Side-chain substitutions in a minibinder against L-dopachrome isomerase

A methionine at the very start of the target chain lay within the binding site, in company with a lysine, a proline and exposed aromatic rings. The target was a bacterial L-dopachrome isomerase, and the binder was a 94-residue minibinder. All structures here were generated by a model, and all effects on binding were predicted by scoring them, not measured.

Target sequence: MPMIEAKVTVELPAEKRDVLRAEFGKAISLMGKPESYLMVNLLDKQDLYFGGKKLDKGAYVEVKVLGGVDGGASGKMTARLCEILQKELGIPGNAVYVSYWGTANWGWNGGNF

Starting binder sequence: SMSKEEVIEKIVELVLSMSGEAYEKIKELLKKEFPKIDADVDLAKLGENTVLVIFILVKDGFIQEIGAVRINVNYDKEKLKEFIEKAFEIIEKQ

Structure prediction before any mutation:
Amino acid sequence: MPMIEAKVTVELPAEKRDVLRAEFGKAISLMGKPESYLMVNLLDKQDLYFGGKKLDKGAYVEVKVLGGVDGGASGKMTARLCEILQKELGIPGNAVYVSYWGTANWGWNGGNF
Amino acid sequence: SMSKEEVIEKIVELVLSMSGEAYEKIKELLKKEFPKIDADVDLAKLGENTVLVIFILVKDGFIQEIGAVRINVNYDKEKLKEFIEKAFEIIEKQ
């Protein structure tokens, strides 16, 4: 069970939101998680500061999953997320943070898995 | 082509391996076995030897049938096999 939240500095028009949703959906299999349960939240026009300076183009991505996070899988996911963000939004990889969070307790539809 | 029993045994072995490749291989097996049904899994590692196996069936854009089992990969082979067999029975009734 996966969740991706992406906070980006740039504005996201509707067509870019659709592309990001689709690309993130394809990418979540790198984490060994089903796209059918994937929730994506896209937050644009975010004020991101890095080293005390405002980023013109930047992103912070949180990837949360039920269970543990594999270091090899998350490394591949970071590379793929950076590729997507560069291609679609022109955000350079050195302005992208990704953090990975695993939990044993995940709720859905009134109960936990 | 593989029989149903051979597919189930392969899925069992993939889950018990705790391999990072298990998800992709299991999804391929499910797609071949049930090409007209949207079946999927989540293999959630809860500890060094513990995996939560969630079987997913999506029908008409909604989850119809799911089951979940906690498996110790060293001790619960038969429990896992029985769970997968039950999941296959549910999928076959669609």

The binder met the target with three strands and a helix. Its first strand, from Asp40 to Leu46, ran past target Pro34, Lys33, Met1, Leu66, Gly68 and Ala104. Its second and third strands laid hydrophobic side chains against target Phe113, Met1, Pro34 and Tyr37, while its second helix reached the region around target Ser29. Each variant was made from the current lead and compared with it, beginning with this design.

1. D40I decreased predicted affinity. Binder Asp40, on the first strand, had rested against target Pro34, but the isoleucine could not be placed with confidence. The substitution exchanged a small charged group for a branched hydrocarbon, though without a reliable structure the contacts could not explain the loss. The starting design remained the current lead.

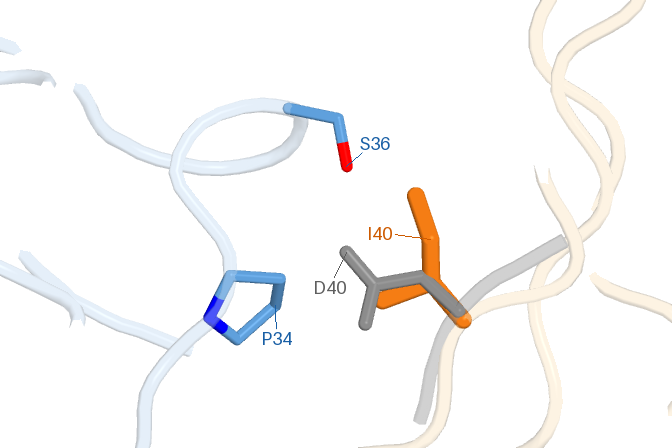
D40I is shown with the old side chain in gray, the new one in orange, and target Pro34 and Ser36 in blue. The close-ups each come from a single predicted structure, whose polar contacts are dashed; a bond that most other predictions lack is treated as absent in the text.

2. I63L scored about level with the current lead and was not kept. On the binder's third strand, Ile63 had lain against target Tyr37. Leucine preserved that contact and also reached target Ser36, while binder Ile56 picked up target Met1. Moving the branch point of the side chain thus added contacts without any clear predicted benefit.

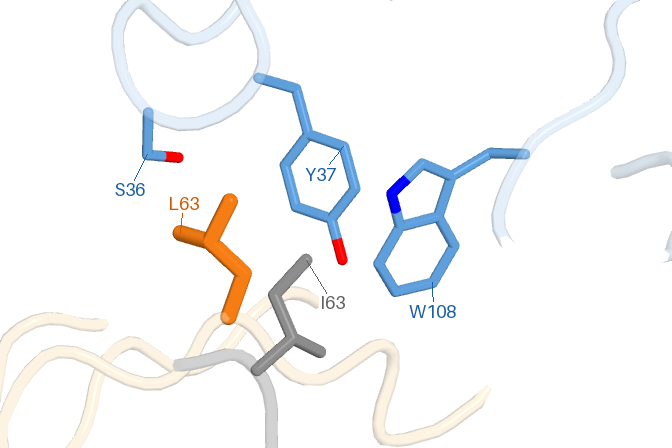
The I63L substitution is seen beside target Ser36, Tyr37 and Trp108.

3. I63P was superior by the score and became the current lead. Where isoleucine had met target Tyr37, proline met both Tyr37 and Ser36, and binder Glu65 gained a backbone hydrogen bond to target Tyr37. Leucine had also reached target Ser36, so that contact alone was an unlikely cause. Proline's ring restricts the backbone, and it may have held this stretch in a shape that suited the target's tyrosine.

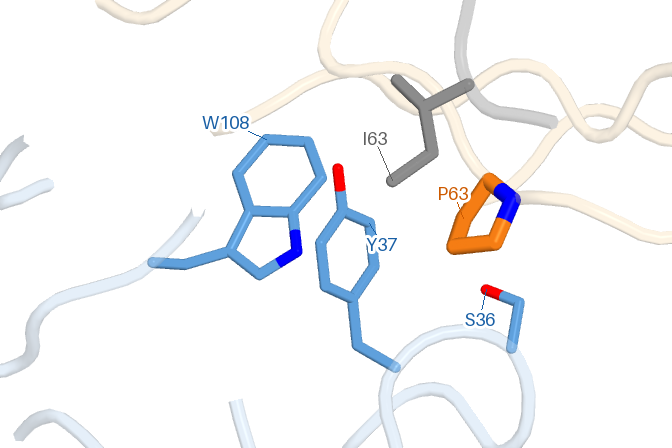
Target Ser36, Tyr37 and Trp108 are drawn around I63P.

4. With E24N, predicted affinity increased, and the substitution was carried forward alongside I63P. Binder Glu24, on the second helix, had hydrogen-bonded to target Ser29 in the starting model, but in the current lead it only grazed target Ser29 and Leu30. Asparagine formed a hydrogen bond to the backbone of that serine. Its shorter, neutral amide probably fitted the gap better than a long, flexible carboxylate.

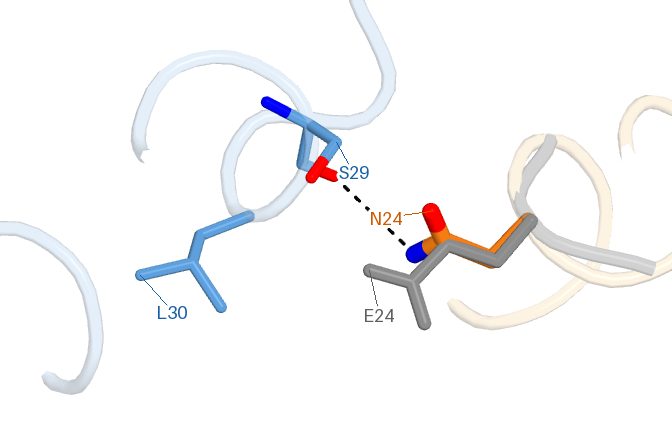
E24N appears with target Ser29 and Leu30.

5. I54M scored below the current lead. Binder Ile54 sat on the second strand against target Met1 and Phe113, and methionine touched the same residues, although a contact between binder Glu65 and target Phe113 disappeared. Isoleucine branches close to the backbone and favors strands, so the more flexible methionine may have filled this hydrophobic patch less firmly. Isoleucine stayed.

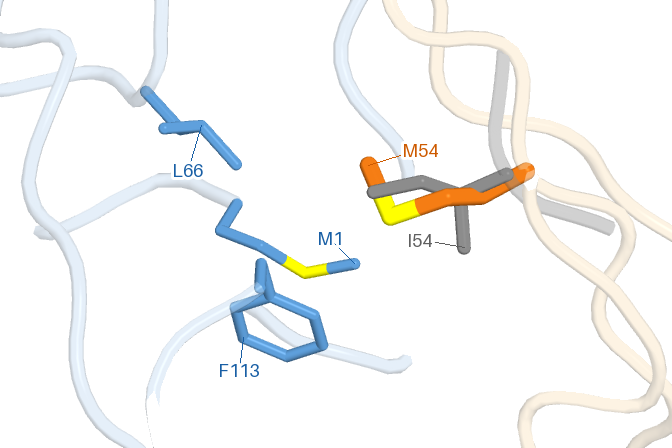
A close-up shows I54M with target Met1, Leu66 and Phe113.

6. P63L was inferior by the score, and proline was retained. Both side chains contacted target Ser36 and Tyr37, so the contacts did not account for the difference. The result did agree with the earlier comparisons, in which leucine matched isoleucine and proline surpassed it.

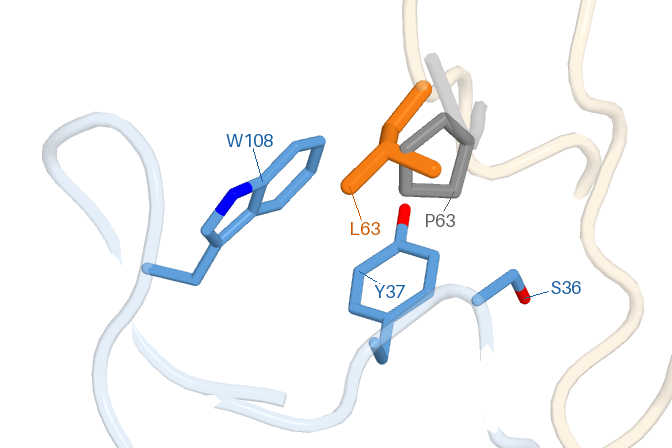
P63L is pictured next to target Ser36, Tyr37 and Trp108.

7. D42M lowered predicted affinity and was set aside. Binder Asp42, on the first strand, had made a salt bridge with target Lys33 and a hydrogen bond to the backbone of target Met1, while lying against target Lys33 and Pro34. Methionine offered only nonpolar contact, with those residues and target Leu66. Binder Leu43 gained a backbone hydrogen bond to target Lys33, but binder Asp40, Ile54 and Glu65 lost their links to target Pro34, Met1 and Tyr37, respectively. Broader packing apparently did not repay these losses.

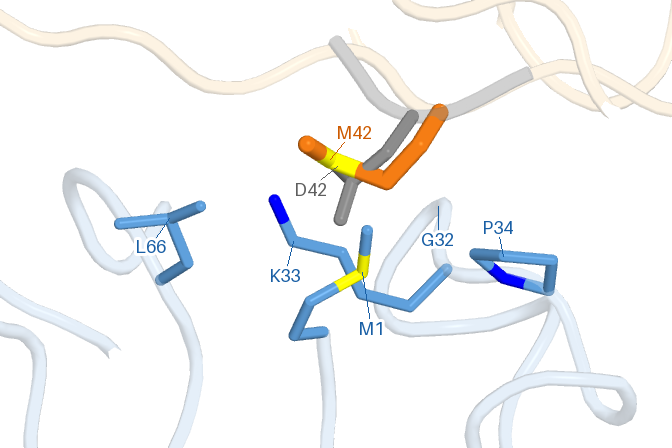
D42M is drawn among target Met1, Gly32, Lys33, Pro34 and Leu66.

8. The P63M variant scored below the current lead, which kept its proline. Methionine still reached target Tyr37 but no longer touched target Ser36. Since leucine had kept the serine contact and also fallen short, the loss of proline's backbone constraint was the more consistent interpretation.

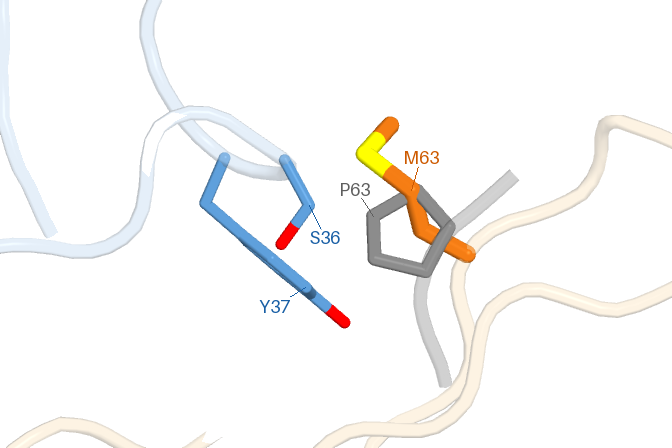
Target Ser36 and Tyr37 are shown alongside P63M.

9. D42N caused a large decrease in predicted affinity and was dropped. Asparagine, nearly the same shape as aspartate but neutral, touched target Met1 and Pro34 and hydrogen-bonded to target Lys33. The salt bridge and the bond to the target Met1 backbone were gone. Binder Leu43 gained its backbone bond to target Lys33, while binder Asp40 left target Pro34 and binder Glu65 left target Phe113. This suggested that the charge mattered, although it was unclear why a close mimic cost more than methionine.

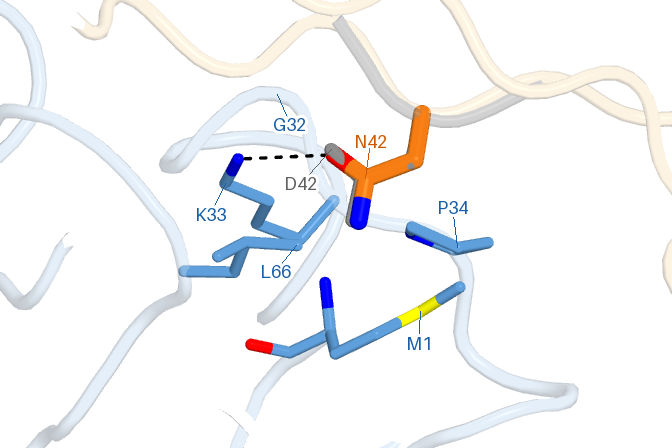
The view of D42N includes target Met1, Gly32, Lys33, Pro34 and Leu66.

10. D42E was far inferior by the score. Glutamate kept the charge, the salt bridge with target Lys33 and the hydrogen bond to the target Met1 backbone, and binder Leu43 again bonded to the lysine. However, binder Asp40, Ile54 and Glu65 lost contact with target Pro34, Met1 and Phe113, respectively. Making room for an extra methylene group may have shifted the surrounding interface. Charge alone was evidently insufficient, and aspartate stayed.

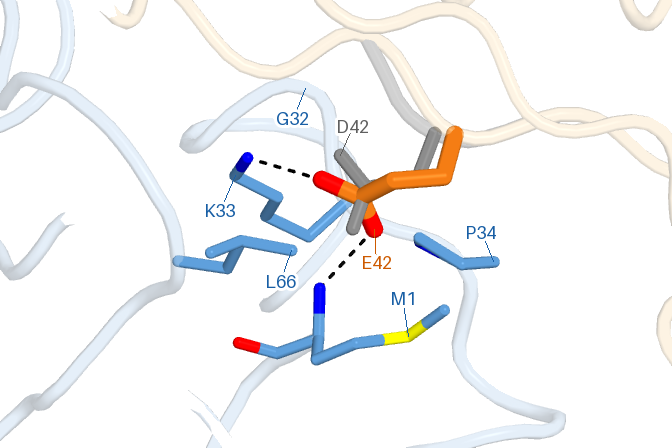
D42E is displayed with target Met1, Gly32, Lys33, Pro34 and Leu66.

11. D40L scored far below the current lead and was not adopted. Aspartate had sat against target Pro34, whereas leucine only brushed target Pro34 and Ser36. Binder Ile56 also lost the proline, although binder Val58 reached target Ser36 and binder Leu43 gained a backbone hydrogen bond to target Lys33. Together with D40I, the result suggested that a branched hydrophobic side chain suited this position less than a small polar one.

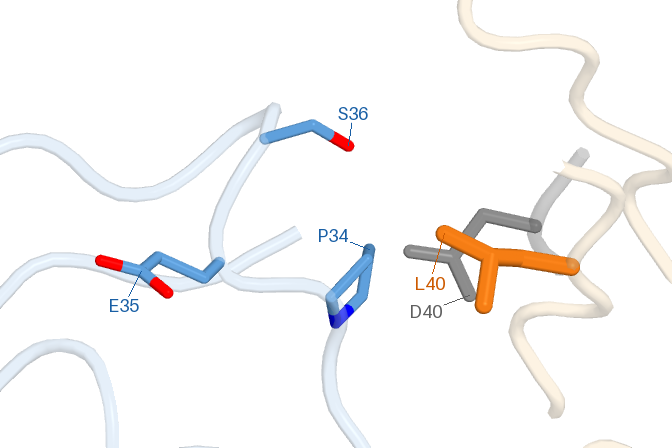
D40L is seen near target Pro34, Glu35 and Ser36.

12. For D42W, predicted affinity decreased sharply, leaving the current lead unchanged. The model gave no dependable placement for tryptophan, so its contacts could not be read. A large neutral ring cannot reproduce aspartate's salt bridge with target Lys33, and it was plausibly too bulky for the space beside target Met1.

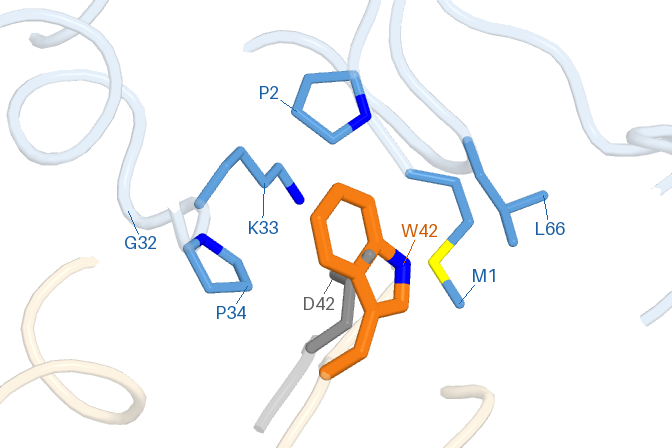
Target Met1, Gly32, Lys33, Pro34 and Leu66 accompany D42W.

13. I54V was inferior by the score and was discarded. Valine contacted target Met1 and Phe113 just as isoleucine had, so no lost partner explained the result. It kept the branch near the backbone but was a carbon shorter, and perhaps packed more loosely. Taken with I54M, this implied that both size and shape counted here.

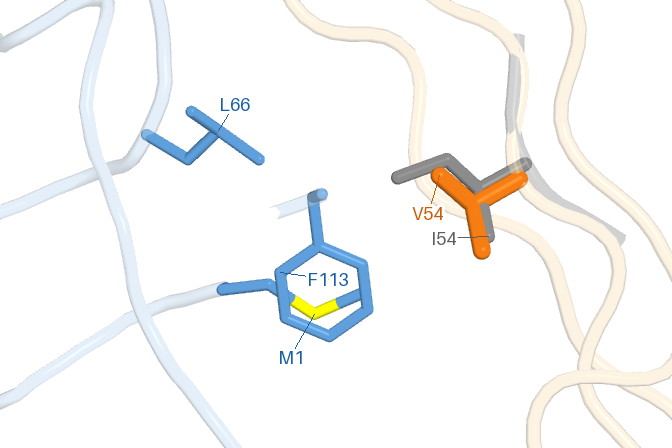
I54V is shown with target Met1, Leu66 and Phe113.

14. L46I left predicted affinity essentially unchanged, so the current lead kept leucine. At this position on the binder's first strand, either side chain rested on target Ala104. The small methyl group of alanine seemed to make little distinction between the two isomers.

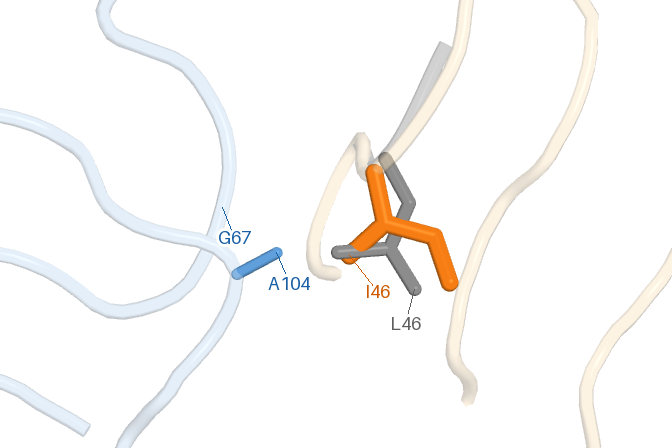
L46I appears beside target Gly67 and Ala104.

15. N24V scored below the current lead. Binder Asn24 had hydrogen-bonded to the backbone of target Ser29, but valine, with no polar side-chain atoms, merely skimmed that residue. A new hydrogen bond from binder Asp40 to target Ser36 apparently did not compensate. The comparison supported a role for the amide beyond simply being shorter than glutamate, and asparagine was retained.

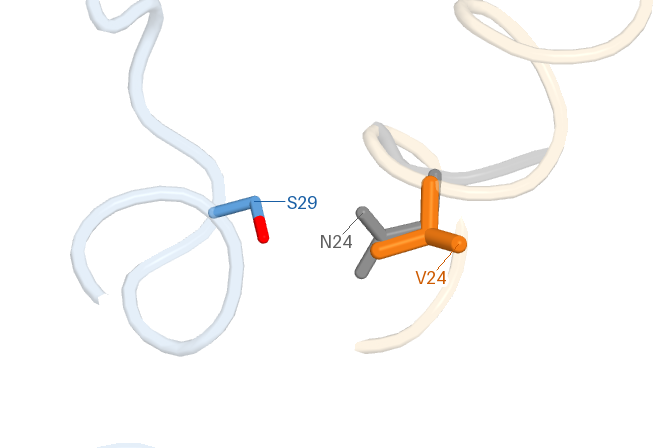
A close-up shows N24V and target Ser29.

16. I56S increased predicted affinity and became the current lead. Binder Ile56, on the second strand, had packed against target Pro34 and Tyr37. Serine gave up the proline but stayed against the tyrosine and hydrogen-bonded to it. Binder Asp40 gained a hydrogen bond to target Ser36 and binder Leu43 a backbone bond to target Lys33, while binder Glu65 lost its links to target Tyr37 and Phe113. Tyrosine has a hydroxyl as well as a ring, so a small polar partner may have suited it. The other new bonds had each appeared in inferior variants and were unlikely to be the whole explanation.

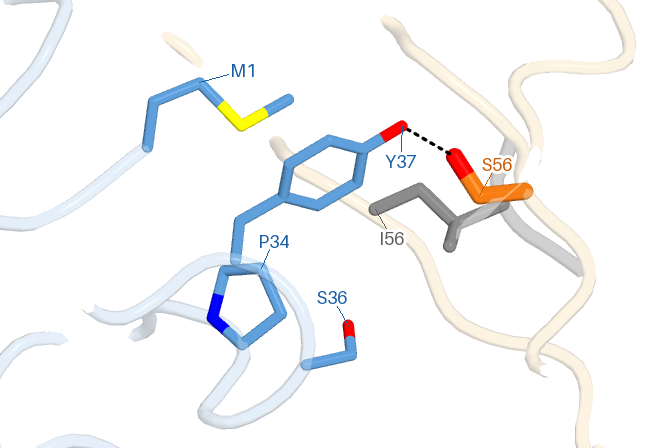
I56S is drawn with target Met1, Pro34, Ser36 and Tyr37.

The best design overall was E24N+I56S+I63P. It scored far above the starting design, and its interface was predicted with confidence.

Final binder sequence: SMSKEEVIEKIVELVLSMSGEAYNKIKELLKKEFPKIDADVDLAKLGENTVLVIFSLVKDGFPQEIGAVRINVNYDKEKLKEFIEKAFEIIEKQ

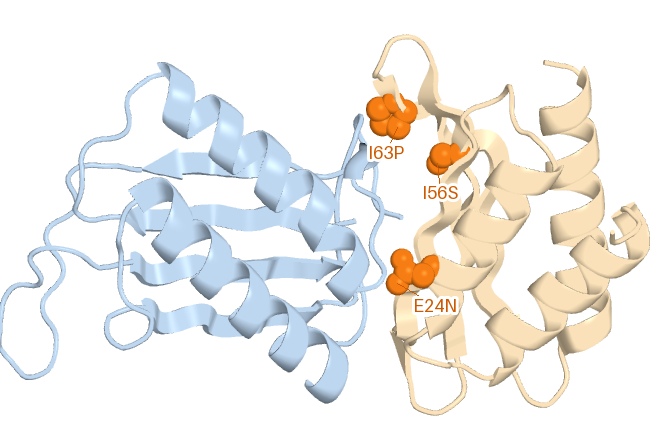
The whole final complex is shown with the target in pale blue, the binder in pale orange, and side chains that differ from the start as orange spheres.

The predictions favored an aspartate at binder position 42, pairing with target Lys33 and bonding to the backbone of target Met1. Nearby, they favored isoleucine at binder position 54 against target Met1 and Phe113. Short polar side chains were preferred at other binder positions: Asn24 for the backbone of target Ser29, Asp40 for target Ser36, and Ser56 for target Tyr37. Proline was the best residue tried at binder position 63, beside the same tyrosine, while position 46 accepted leucine or isoleucine. Binder Tyr23, Ala44 and Leu52 added packing, and binder Leu43 and Lys45 added backbone hydrogen bonds, but their preferences went untested.

On the binder, the predictions argued against neutralizing or enlarging Asp42, placing branched hydrophobic residues at 24 or 40, making Ile54 shorter or more flexible, and trading Pro63 for a larger hydrophobic side chain. Added contacts alone were a poor guide, and the higher-scoring designs tended to match side-chain length, shape and polarity to the target group opposite.